A nanobody against the flagellar protein FliT

The starting design is a 125-residue nanobody modelled against a largely helical face of FliT from Pseudoalteromonas phenolica. All structures and effects on binding described here are computed estimates, and none has been tested by experiment.

Target sequence: MIVSMQDNLAKITHDLTLLDSLCNKGELEEATELFLKIDSDIKKIANSVDPGVDEELRLALFDVYNQFTLTLQKLHTLKKDVGNKLREYISSKKKLKAYNDI

Starting nanobody: QVQLVETGGGLVQTGGSLRLSCKASGRTLYILTMGWFRQAPGKERDFVAKILRSDGLTTYADSVKGRFTISRDNASNMVYLLMNNLKPEDTAVYYCAAGYAGFLSSPSEGSVRYWGQGTQVTVSS

Predicted complex (target, then binder):
Amino acid sequence: MIVSMQDNLAKITHDLTLLDSLCNKGELEEATELFLKIDSDIKKIANSVDPGVDEELRLALFDVYNQFTLTLQKLHTLKKDVGNKLREYISSKKKLKAYNDI
Amino acid sequence: QVQLVETGGGLVQTGGSLRLSCKASGRTLYILTMGWFRQAPGKERDFVAKILRSDGLTTYADSVKGRFTISRDNASNMVYLLMNNLKPEDTAVYYCAAGYAGFLSSPSEGSVRYWGQGTQVTVSS
């Protein structure tokens, strides 16, 4: 059964709220784990969506992408090893950004 | 596009209660976050409360915690703000607001995608 785009975005949006809270509390291991989960979920959306079909859905995707990028900046300042995970994220972000530039 | 229409504003005495309603129409995705801001005379627009349509998660400004309750009815595309124990300081134009992930995580005026027209709440002493 195919999970709807809105269900996926609702899960990502909820997780972004939790991730922001974890970053603010300095819970670096949990924040890193949640960040990687969100990254995986965003990639699934980027691979499966025609963004020209629903204007409102495109705006929601854009806002999810932007919020995820802002949260990455918070994580960048928090751990010694964030640089390696940042390189992995940059590879994934290039894919997501190409999708969003329609 | 989403359109927001507020109702329920009015004049009330200190200690009184009002319930504001906001109806959303248009392409109302359930991932939309809805909430309230207010603007007192001569002041900037300030955050009051928000709620996720998807799971009901709420956030309140410190100045209204314990007195105001935000709630939703997704079937009718409504969001409500129940305001109890009103004070003269609560006098403002109340705006319904809506947005997505940016609005949720850092609720500020700049992250809001859709605004209602506003409804006046006046609390007399």
């Amino acid at each position: 059964m195919i999970v709807s785009m809105q269900d996926n975005l609702a899960k990502i949006t909820h997780d972004l709220t939790l991730l922001d809270s974890l970053c603010n509390k300095g819970e670096l291991e949990e924040a890193t784990e949640l960040f990687l989960k969100i990254d995986s979920d965003i990639k699934k959306i980027a691979n499966s969506v025609d963004p020209g079909v629903d204007e409102e859905l495109r705006l929601a995707l854009f806002d999810v992408y932007n919020q995820f990028t802002l949260t990455l900046q918070k994580l960048h300042t928090l751990k010694k090893d964030v640089g390696n995970k940042l390189r992995e994220y940059i590879s994934s972000k290039k894919k997501l950004k190409a999708y969003n530039d329609i | 596009q989403v359109q927001l229409v507020e109702t329920g504003g009015g004049l009330v005495q200190t200690g009184g209660s009002l319930r504001l309603s906001c109806k959303a129409s248009g392409r109302t995705l359930y991932i939309l976050t809805m909430g309230w801001f207010r603007q007192a005379p001569g002041k900037e627009r300030d955050f009051v409360a928000k709620i996720l349509r998807s799971d009901g998660l709420t956030t309140y400004a410190d100045s209204v915690k314990g007195r105001f309750t935000i709630s939703r009815d997704n079937a009718s595309n409504m969001v409500y703000l129940l305001m109890n124990n009103l004070k003269p300081e609560d006098t403002a134009v109340y705006y319904c607001a809506a947005g997505y992930a940016g609005f949720l995580s850092s609720p500020s005026e700049g992250s809001v995608r859709y605004w209602g027209q506003g409804t006046q709440v006046t609390v007399s002493s």

Numbering runs sequentially along each chain and follows no antibody scheme. The nanobody spans two helical stretches of the target. In CDR1, Leu29, Tyr30 and Ile31 gather around target Gln6, while Arg27 forms a salt bridge with target Asp54. From CDR2, Asp55 hydrogen bonds to target His14. CDR3 lies mainly along the second stretch, from target Glu56 to Gln67, where its Arg113 pairs with target Asp63. Each design below makes one edit to the parent, meaning the best design so far.

Design 1. Ala101 to Lys. This CDR3 alanine rests against target Asp63, Val64 and Gln67. The lysine variant is predicted to be a much weaker binder than the parent, and the edit is dropped. No reliable pose emerges, so there are no new contacts to read. Lysine could in principle pair with Asp63, but its long side chain probably cannot fit where a methyl group sat.

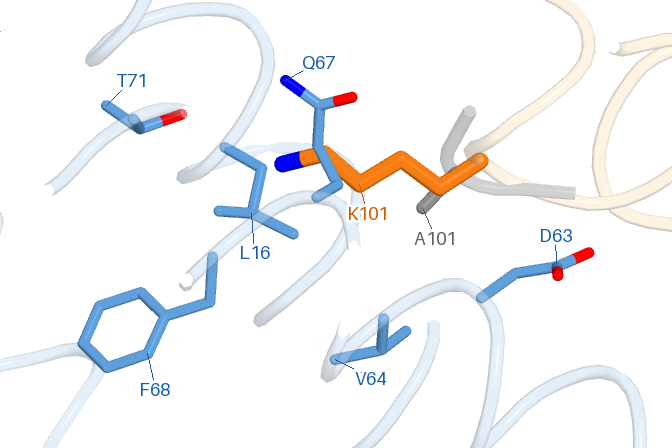
Ala101 to Lys laid onto the parent's pose near target Asp63, Val64 and Gln67, with the old side chain gray, the new one orange and target residues blue. The close-ups each come from a single predicted structure, whose polar contacts are dashed; a bond that most other predictions lack is treated as absent in the text.

Design 2. Leu29 to Ala. In CDR1, the leucine lies against target Gln6, Glu56 and Leu57, linking the two stretches. After this edit, predicted binding is reduced, and Leu29 stays. Alanine keeps none of that packing and makes only a backbone hydrogen bond to Gln6. The nanobody shifts, and its Arg27 loses target Asp54. The leucine's bulk seems to help seat the loop.

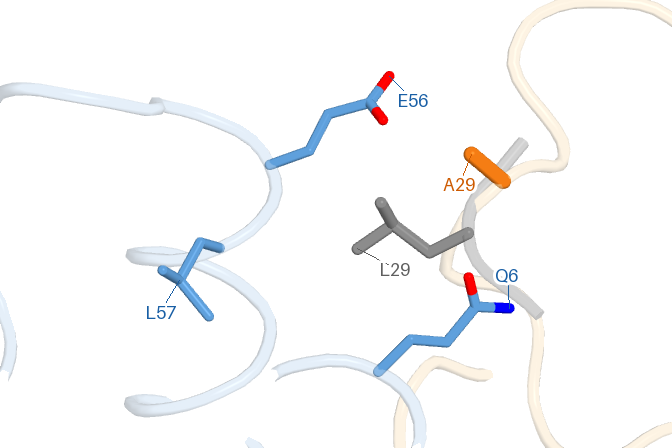
Leu29 to Ala, shown with target Gln6, Glu56 and Leu57.

Design 3. Ala101 to Glu. An acid replaces the methyl group beside target Asp63, Val64 and Gln67. For this edit, computed binding is far lower, and the parent stands. Again the model cannot place the nanobody with confidence. Repulsion from Asp63 may contribute, but with both charges disfavored, size is the simpler explanation.

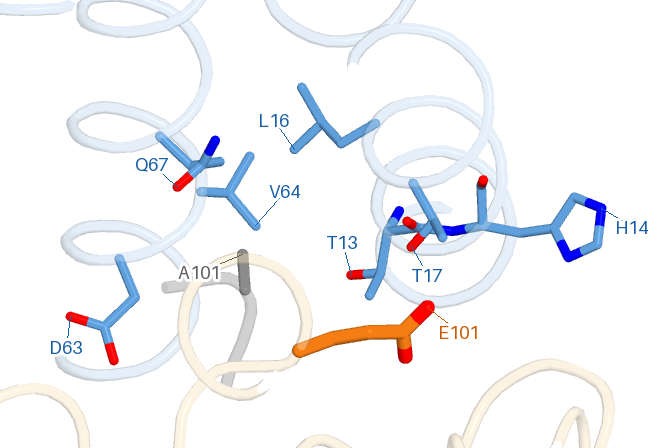
Ala101 to Glu laid onto the parent's pose, with target residues including Thr13, Asp63, Val64 and Gln67.

Design 4. Leu29 to Ser. A small polar residue takes over from the leucine that touches target Gln6, Glu56 and Leu57. The serine variant is expected to bind more weakly than the parent and is set aside. Like alanine, it offers only a backbone hydrogen bond to Gln6. The pose moves, and binder Ile31 loses target Gln6 and Leu9. A hydroxyl apparently cannot make up for the missing hydrophobic surface.

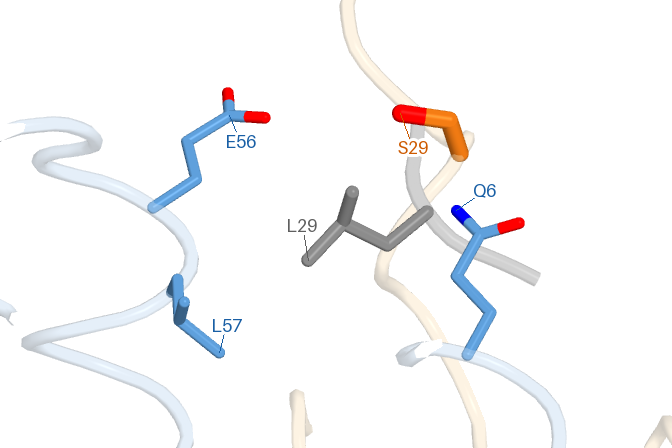
Leu29 to Ser, shown with target Gln6, Glu56 and Leu57.

Design 5. Ala101 to Leu. The side chain facing target Asp63, Val64 and Gln67 grows while staying nonpolar. Modelled binding is sharply reduced, with no trustworthy pose, so Ala101 remains. Positive, negative and hydrophobic replacements have now behaved alike. All are larger than alanine, which suggests that the loop lies too close to the helix to admit them.

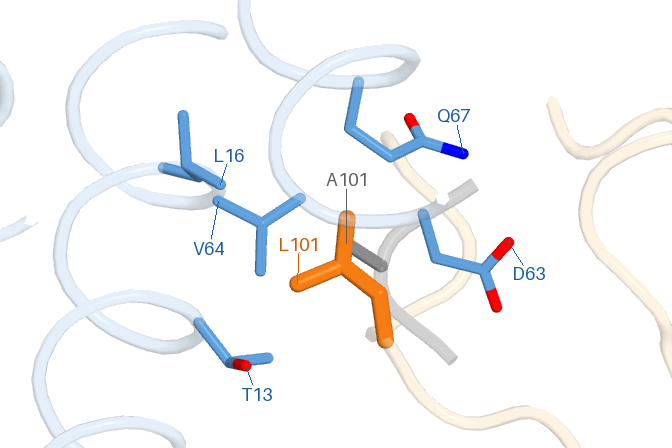
Ala101 to Leu, shown with target Thr13, Leu16, Asp63, Val64 and Gln67.

Design 6. Tyr100 to Val. This CDR3 tyrosine hydrogen bonds to target Glu56 and lies across Glu56, Leu59, Ala60 and Asp63. With valine, predicted binding holds about steady, and the parent is retained. Valine touches only Ala60. In a shifted pose, binder Tyr30 and Leu32 reach target Leu9, while binder Leu29 loses target Glu56 and Leu57. Either the new packing compensates, or the tyrosine contributes less than its broad footprint suggests.

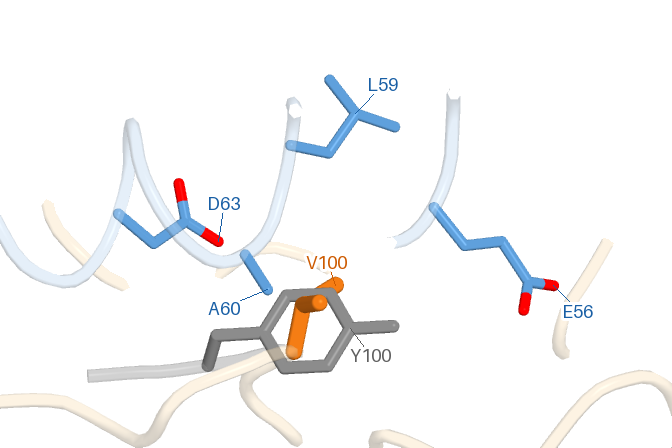
Tyr100 to Val, shown with target Glu56, Leu59, Ala60 and Asp63.

Design 7. Tyr30 to Arg. The CDR1 tyrosine packs against target Gln6 and Asp7, hydrogen bonding to Asp7 and, through its backbone, to Gln6. The arginine variant is predicted to be a stronger binder and becomes the parent. Arg30 forms a salt bridge with Asp7, and a positive charge plausibly suits that carboxylate better than a neutral ring does. The interface also adjusts farther away: binder Leu52 meets target Thr13 and His14, and binder Leu104 moves from target Thr13 to Asp20.

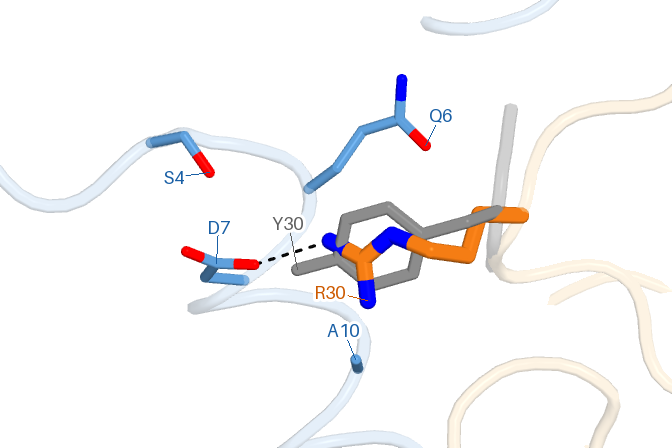
Tyr30 to Arg, shown with target Ser4, Gln6, Asp7 and Ala10.

Design 8. Leu52 to Lys. In the new parent, this CDR2 leucine sits on target Thr13 and His14. Binding after the edit is computed to be reduced, and Leu52 is kept. The lysine finds no lasting partner and the pose shifts. Binder Asp55 loses its hydrogen bond to His14, and binder Leu57 comes away from target His14 and Thr17. This patch probably favors a nonpolar side chain over a charged one.

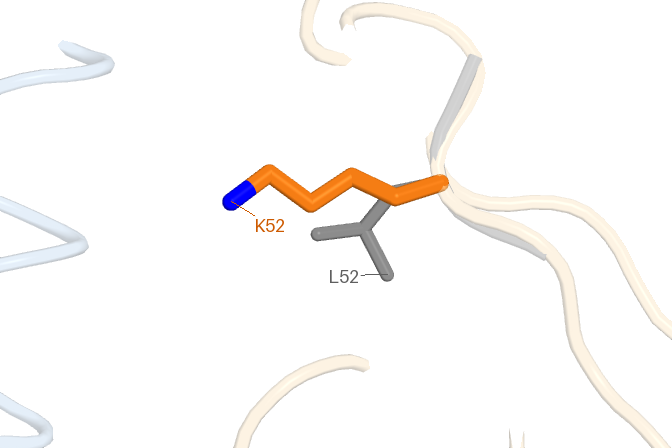
Leu52 to Lys, with the parent laid onto the new pose and no target residue near enough to draw.

Design 9. Tyr100 to Lys. The tyrosine still spans target Glu56, Leu59, Ala60 and Asp63. For lysine, predicted binding is far lower, and the edit is discarded. The model finds no convincing pose, despite the acids on either side. Since valine was tolerated, losing the ring is unlikely to be the whole cause. More likely, a charge sits poorly over Leu59 and Ala60.

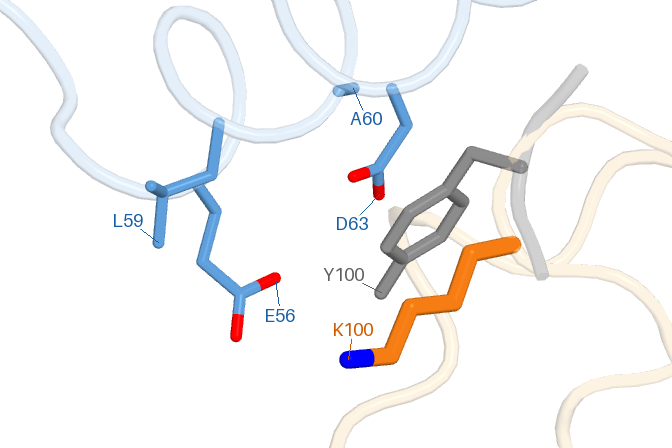
Tyr100 to Lys, shown with target Glu56, Leu59, Ala60 and Asp63.

Design 10. Tyr100 to Leu. An aliphatic side chain replaces the same ring, with its hydrogen bond to target Glu56 and its packing out to Asp63. This variant is predicted to bind more strongly and becomes the parent, carrying Arg30 and Leu100. Leucine touches just target Leu59 and Ala60. Binder Ala101 trades its packing on target Val64 and Gln67 for Ala60 and gains a backbone hydrogen bond to Gln67, while binder Leu52 reaches target Thr17. Leucine seems to cover the nonpolar patch while letting the loop settle. Valine did not reach Leu59, although it was tried in a different parent.

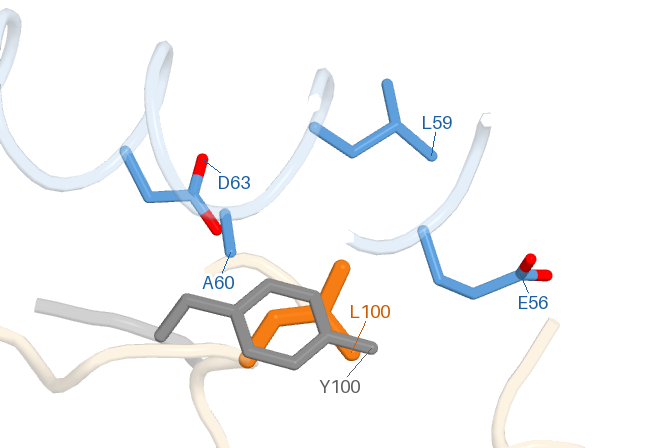
Tyr100 to Leu, shown with target Glu56, Leu59, Ala60 and Asp63.

Design 11. Leu52 to Val. The leucine now contacts target Thr13, His14 and Thr17. After the edit, expected binding is reduced, so the parent is unchanged. Valine keeps both threonines but loses His14, and in CDR1 the salt bridges from Arg27 to target Asp54 and from Arg30 to target Asp7 disappear. Taken with the lysine result, this suggests that the position needs leucine's reach as well as its nonpolar character.

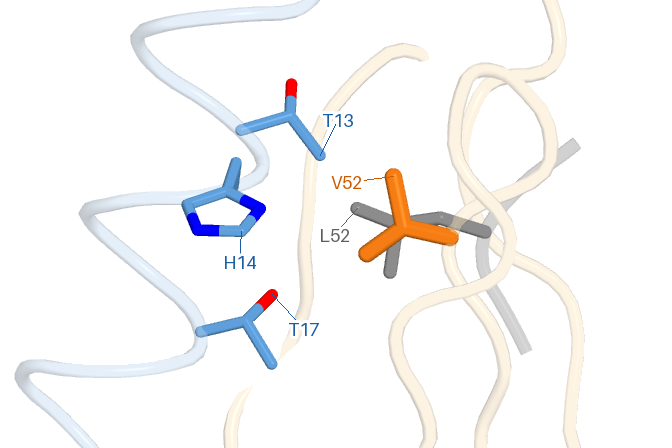
Leu52 to Val, shown with target Thr13, His14 and Thr17.

Design 12. Ser54 to Gly. This CDR2 serine only grazes target Ala10. For glycine, predicted binding is lower, and Ser54 stays. Glycine makes no consistent contact, binder Ile31 loses target Leu9 and Ala10, and binder Arg27 loses target Asp54. The serine's own faint contact hardly explains this, though added flexibility in the loop might.

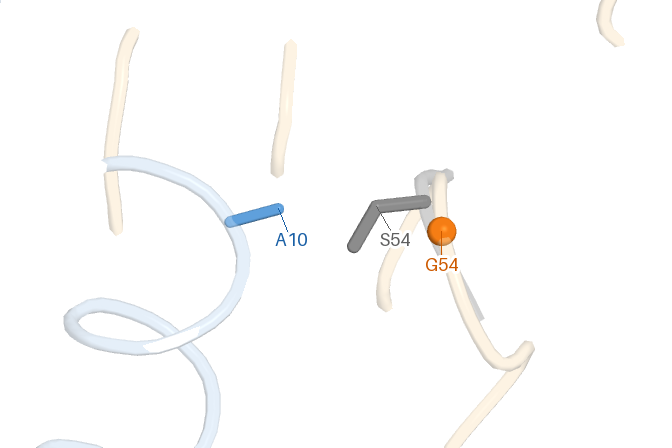
Ser54 to Gly, shown with target Ala10.

Design 13. Arg30 to Tyr. The arginine has a salt bridge to target Asp7 and a backbone hydrogen bond to Gln6, and the edit restores the original residue alongside Leu100. The variant is modelled as a much weaker binder than the parent, so Arg30 is retained. Tyrosine now lies against target Gln6 and Glu56, without engaging Asp7. Binder Arg27 loses target Asp54, and binder Ile31 loses target Leu9. Arginine is thus favored with either tyrosine or leucine at position 100, probably because its charge pair holds CDR1 in register.

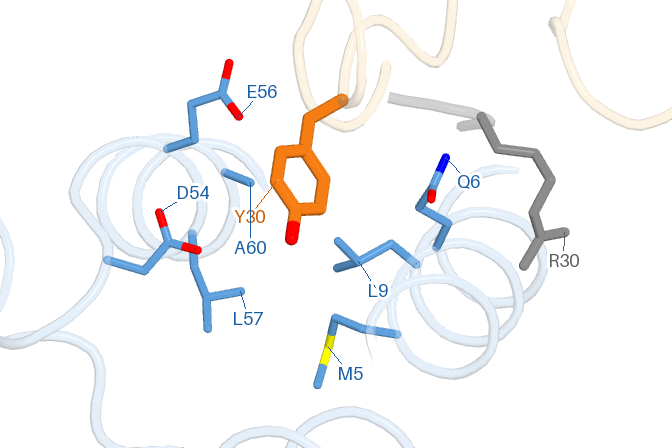
Arg30 to Tyr, with the parent laid onto the new pose near target residues including Gln6, Leu9, Glu56 and Leu57.

Design 14. Gly102 to Asn. This CDR3 glycine makes a backbone hydrogen bond to target Gln67. Predicted binding is greatly reduced by the edit, which is not kept. Locally, asparagine looks well placed: it preserves that bond, packs against target Thr13, and hydrogen bonds to Thr17 and the Thr13 backbone. However, binder Lys50 loses its salt bridge to target Asp20, binder Leu52 leaves Thr17, and binder Arg27 loses target Asp54. Making room for the side chain apparently costs more than the new bonds return.

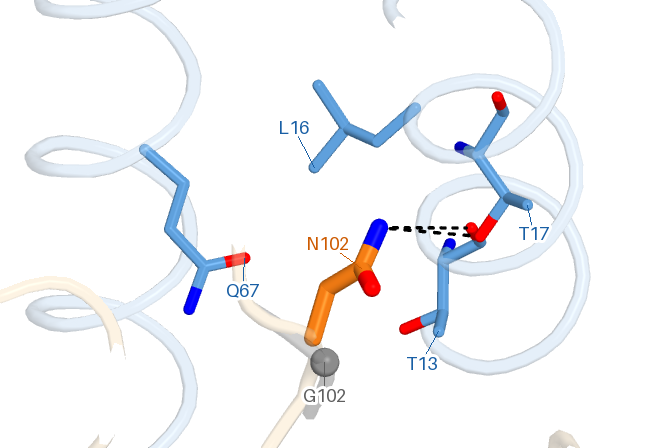
Gly102 to Asn, shown with target Thr13, Leu16, Thr17 and Gln67.

Design 15. Gly102 to Ser. A smaller polar side chain goes onto the same backbone, which bonds to target Gln67. For serine, computed binding is lower, though less drastically than for asparagine, and Gly102 remains. Serine hydrogen bonds to target Thr17, but the backbone bonds to Gln67 from both this position and binder Ala101 are lost. The penalty grows with size, suggesting tight space, although a backbone shape that favors glycine is also possible.

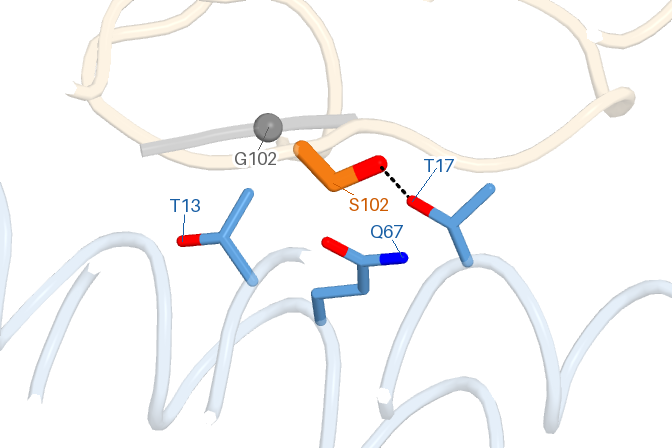
Gly102 to Ser, shown with target Thr13, Thr17 and Gln67.

Design 16. Leu104 to Arg. This CDR3 leucine nestles against target Asp20, Gln67 and Leu70. The arginine variant is predicted to be a far weaker binder than the parent and is dropped. It keeps the packing on Gln67 and Leu70, forms a salt bridge with Asp20 and hydrogen bonds to target Thr71, but it also brings its charge close to target Lys74. Binder Ala101 loses target Ala60 and its backbone bond to Gln67. Repulsion and displacement of the loop probably outweigh the new salt bridge.

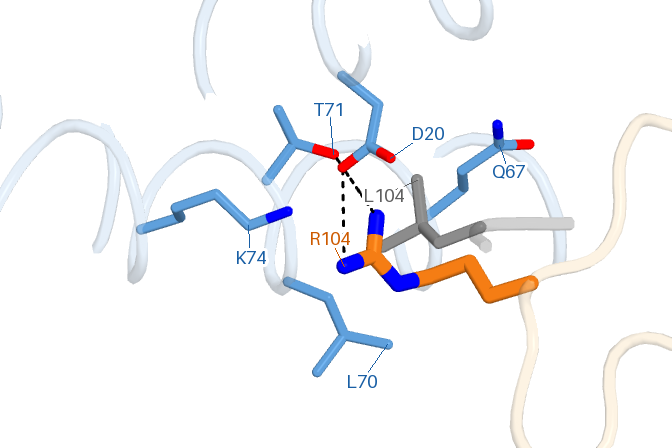
Leu104 to Arg, shown with target Asp20, Gln67, Leu70, Thr71 and Lys74.

The best overall is design 10, which carries Tyr30 to Arg and Tyr100 to Leu. It is predicted to bind much more strongly than the starting nanobody, with moderate confidence in the modelled interface.

Final nanobody: QVQLVETGGGLVQTGGSLRLSCKASGRTLRILTMGWFRQAPGKERDFVAKILRSDGLTTYADSVKGRFTISRDNASNMVYLLMNNLKPEDTAVYYCAAGLAGFLSSPSEGSVRYWGQGTQVTVSS

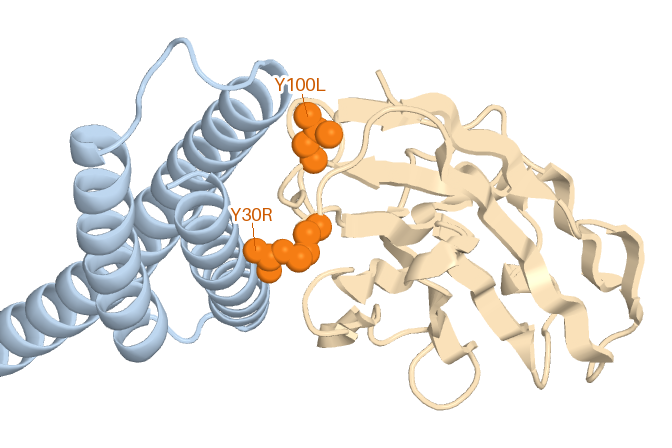
The final complex, with the target pale blue, the nanobody pale orange and the side chains that differ from the start as orange spheres.

On this face of FliT, the predictions favor arginine at binder position 30, opposite target Asp7, and leucines of the binder on the neighboring surfaces: Leu29 on Glu56 and Leu57, Leu52 on Thr13, His14 and Thr17, Leu100 on Leu59 and Ala60, and Leu104 beside Gln67 and Leu70. Binder Ala101 and Gly102 are best left small, so that the CDR3 backbone can bond to target Gln67, and serine is preferred to glycine at binder position 54. Salt bridges from binder Arg27, Lys50 and Arg113 to target Asp54, Asp20 and Asp63, respectively, also support the modelled interface, though those positions were never edited.

The predictions argue against shortening binder Leu29 or Leu52, enlarging positions 101 or 102, and putting a positive charge at 52, 100 or 104. A nearby acid on the target is not reason enough to add a basic residue, and a new hydrogen bond or salt bridge seems to help only when the surrounding loops stay well seated.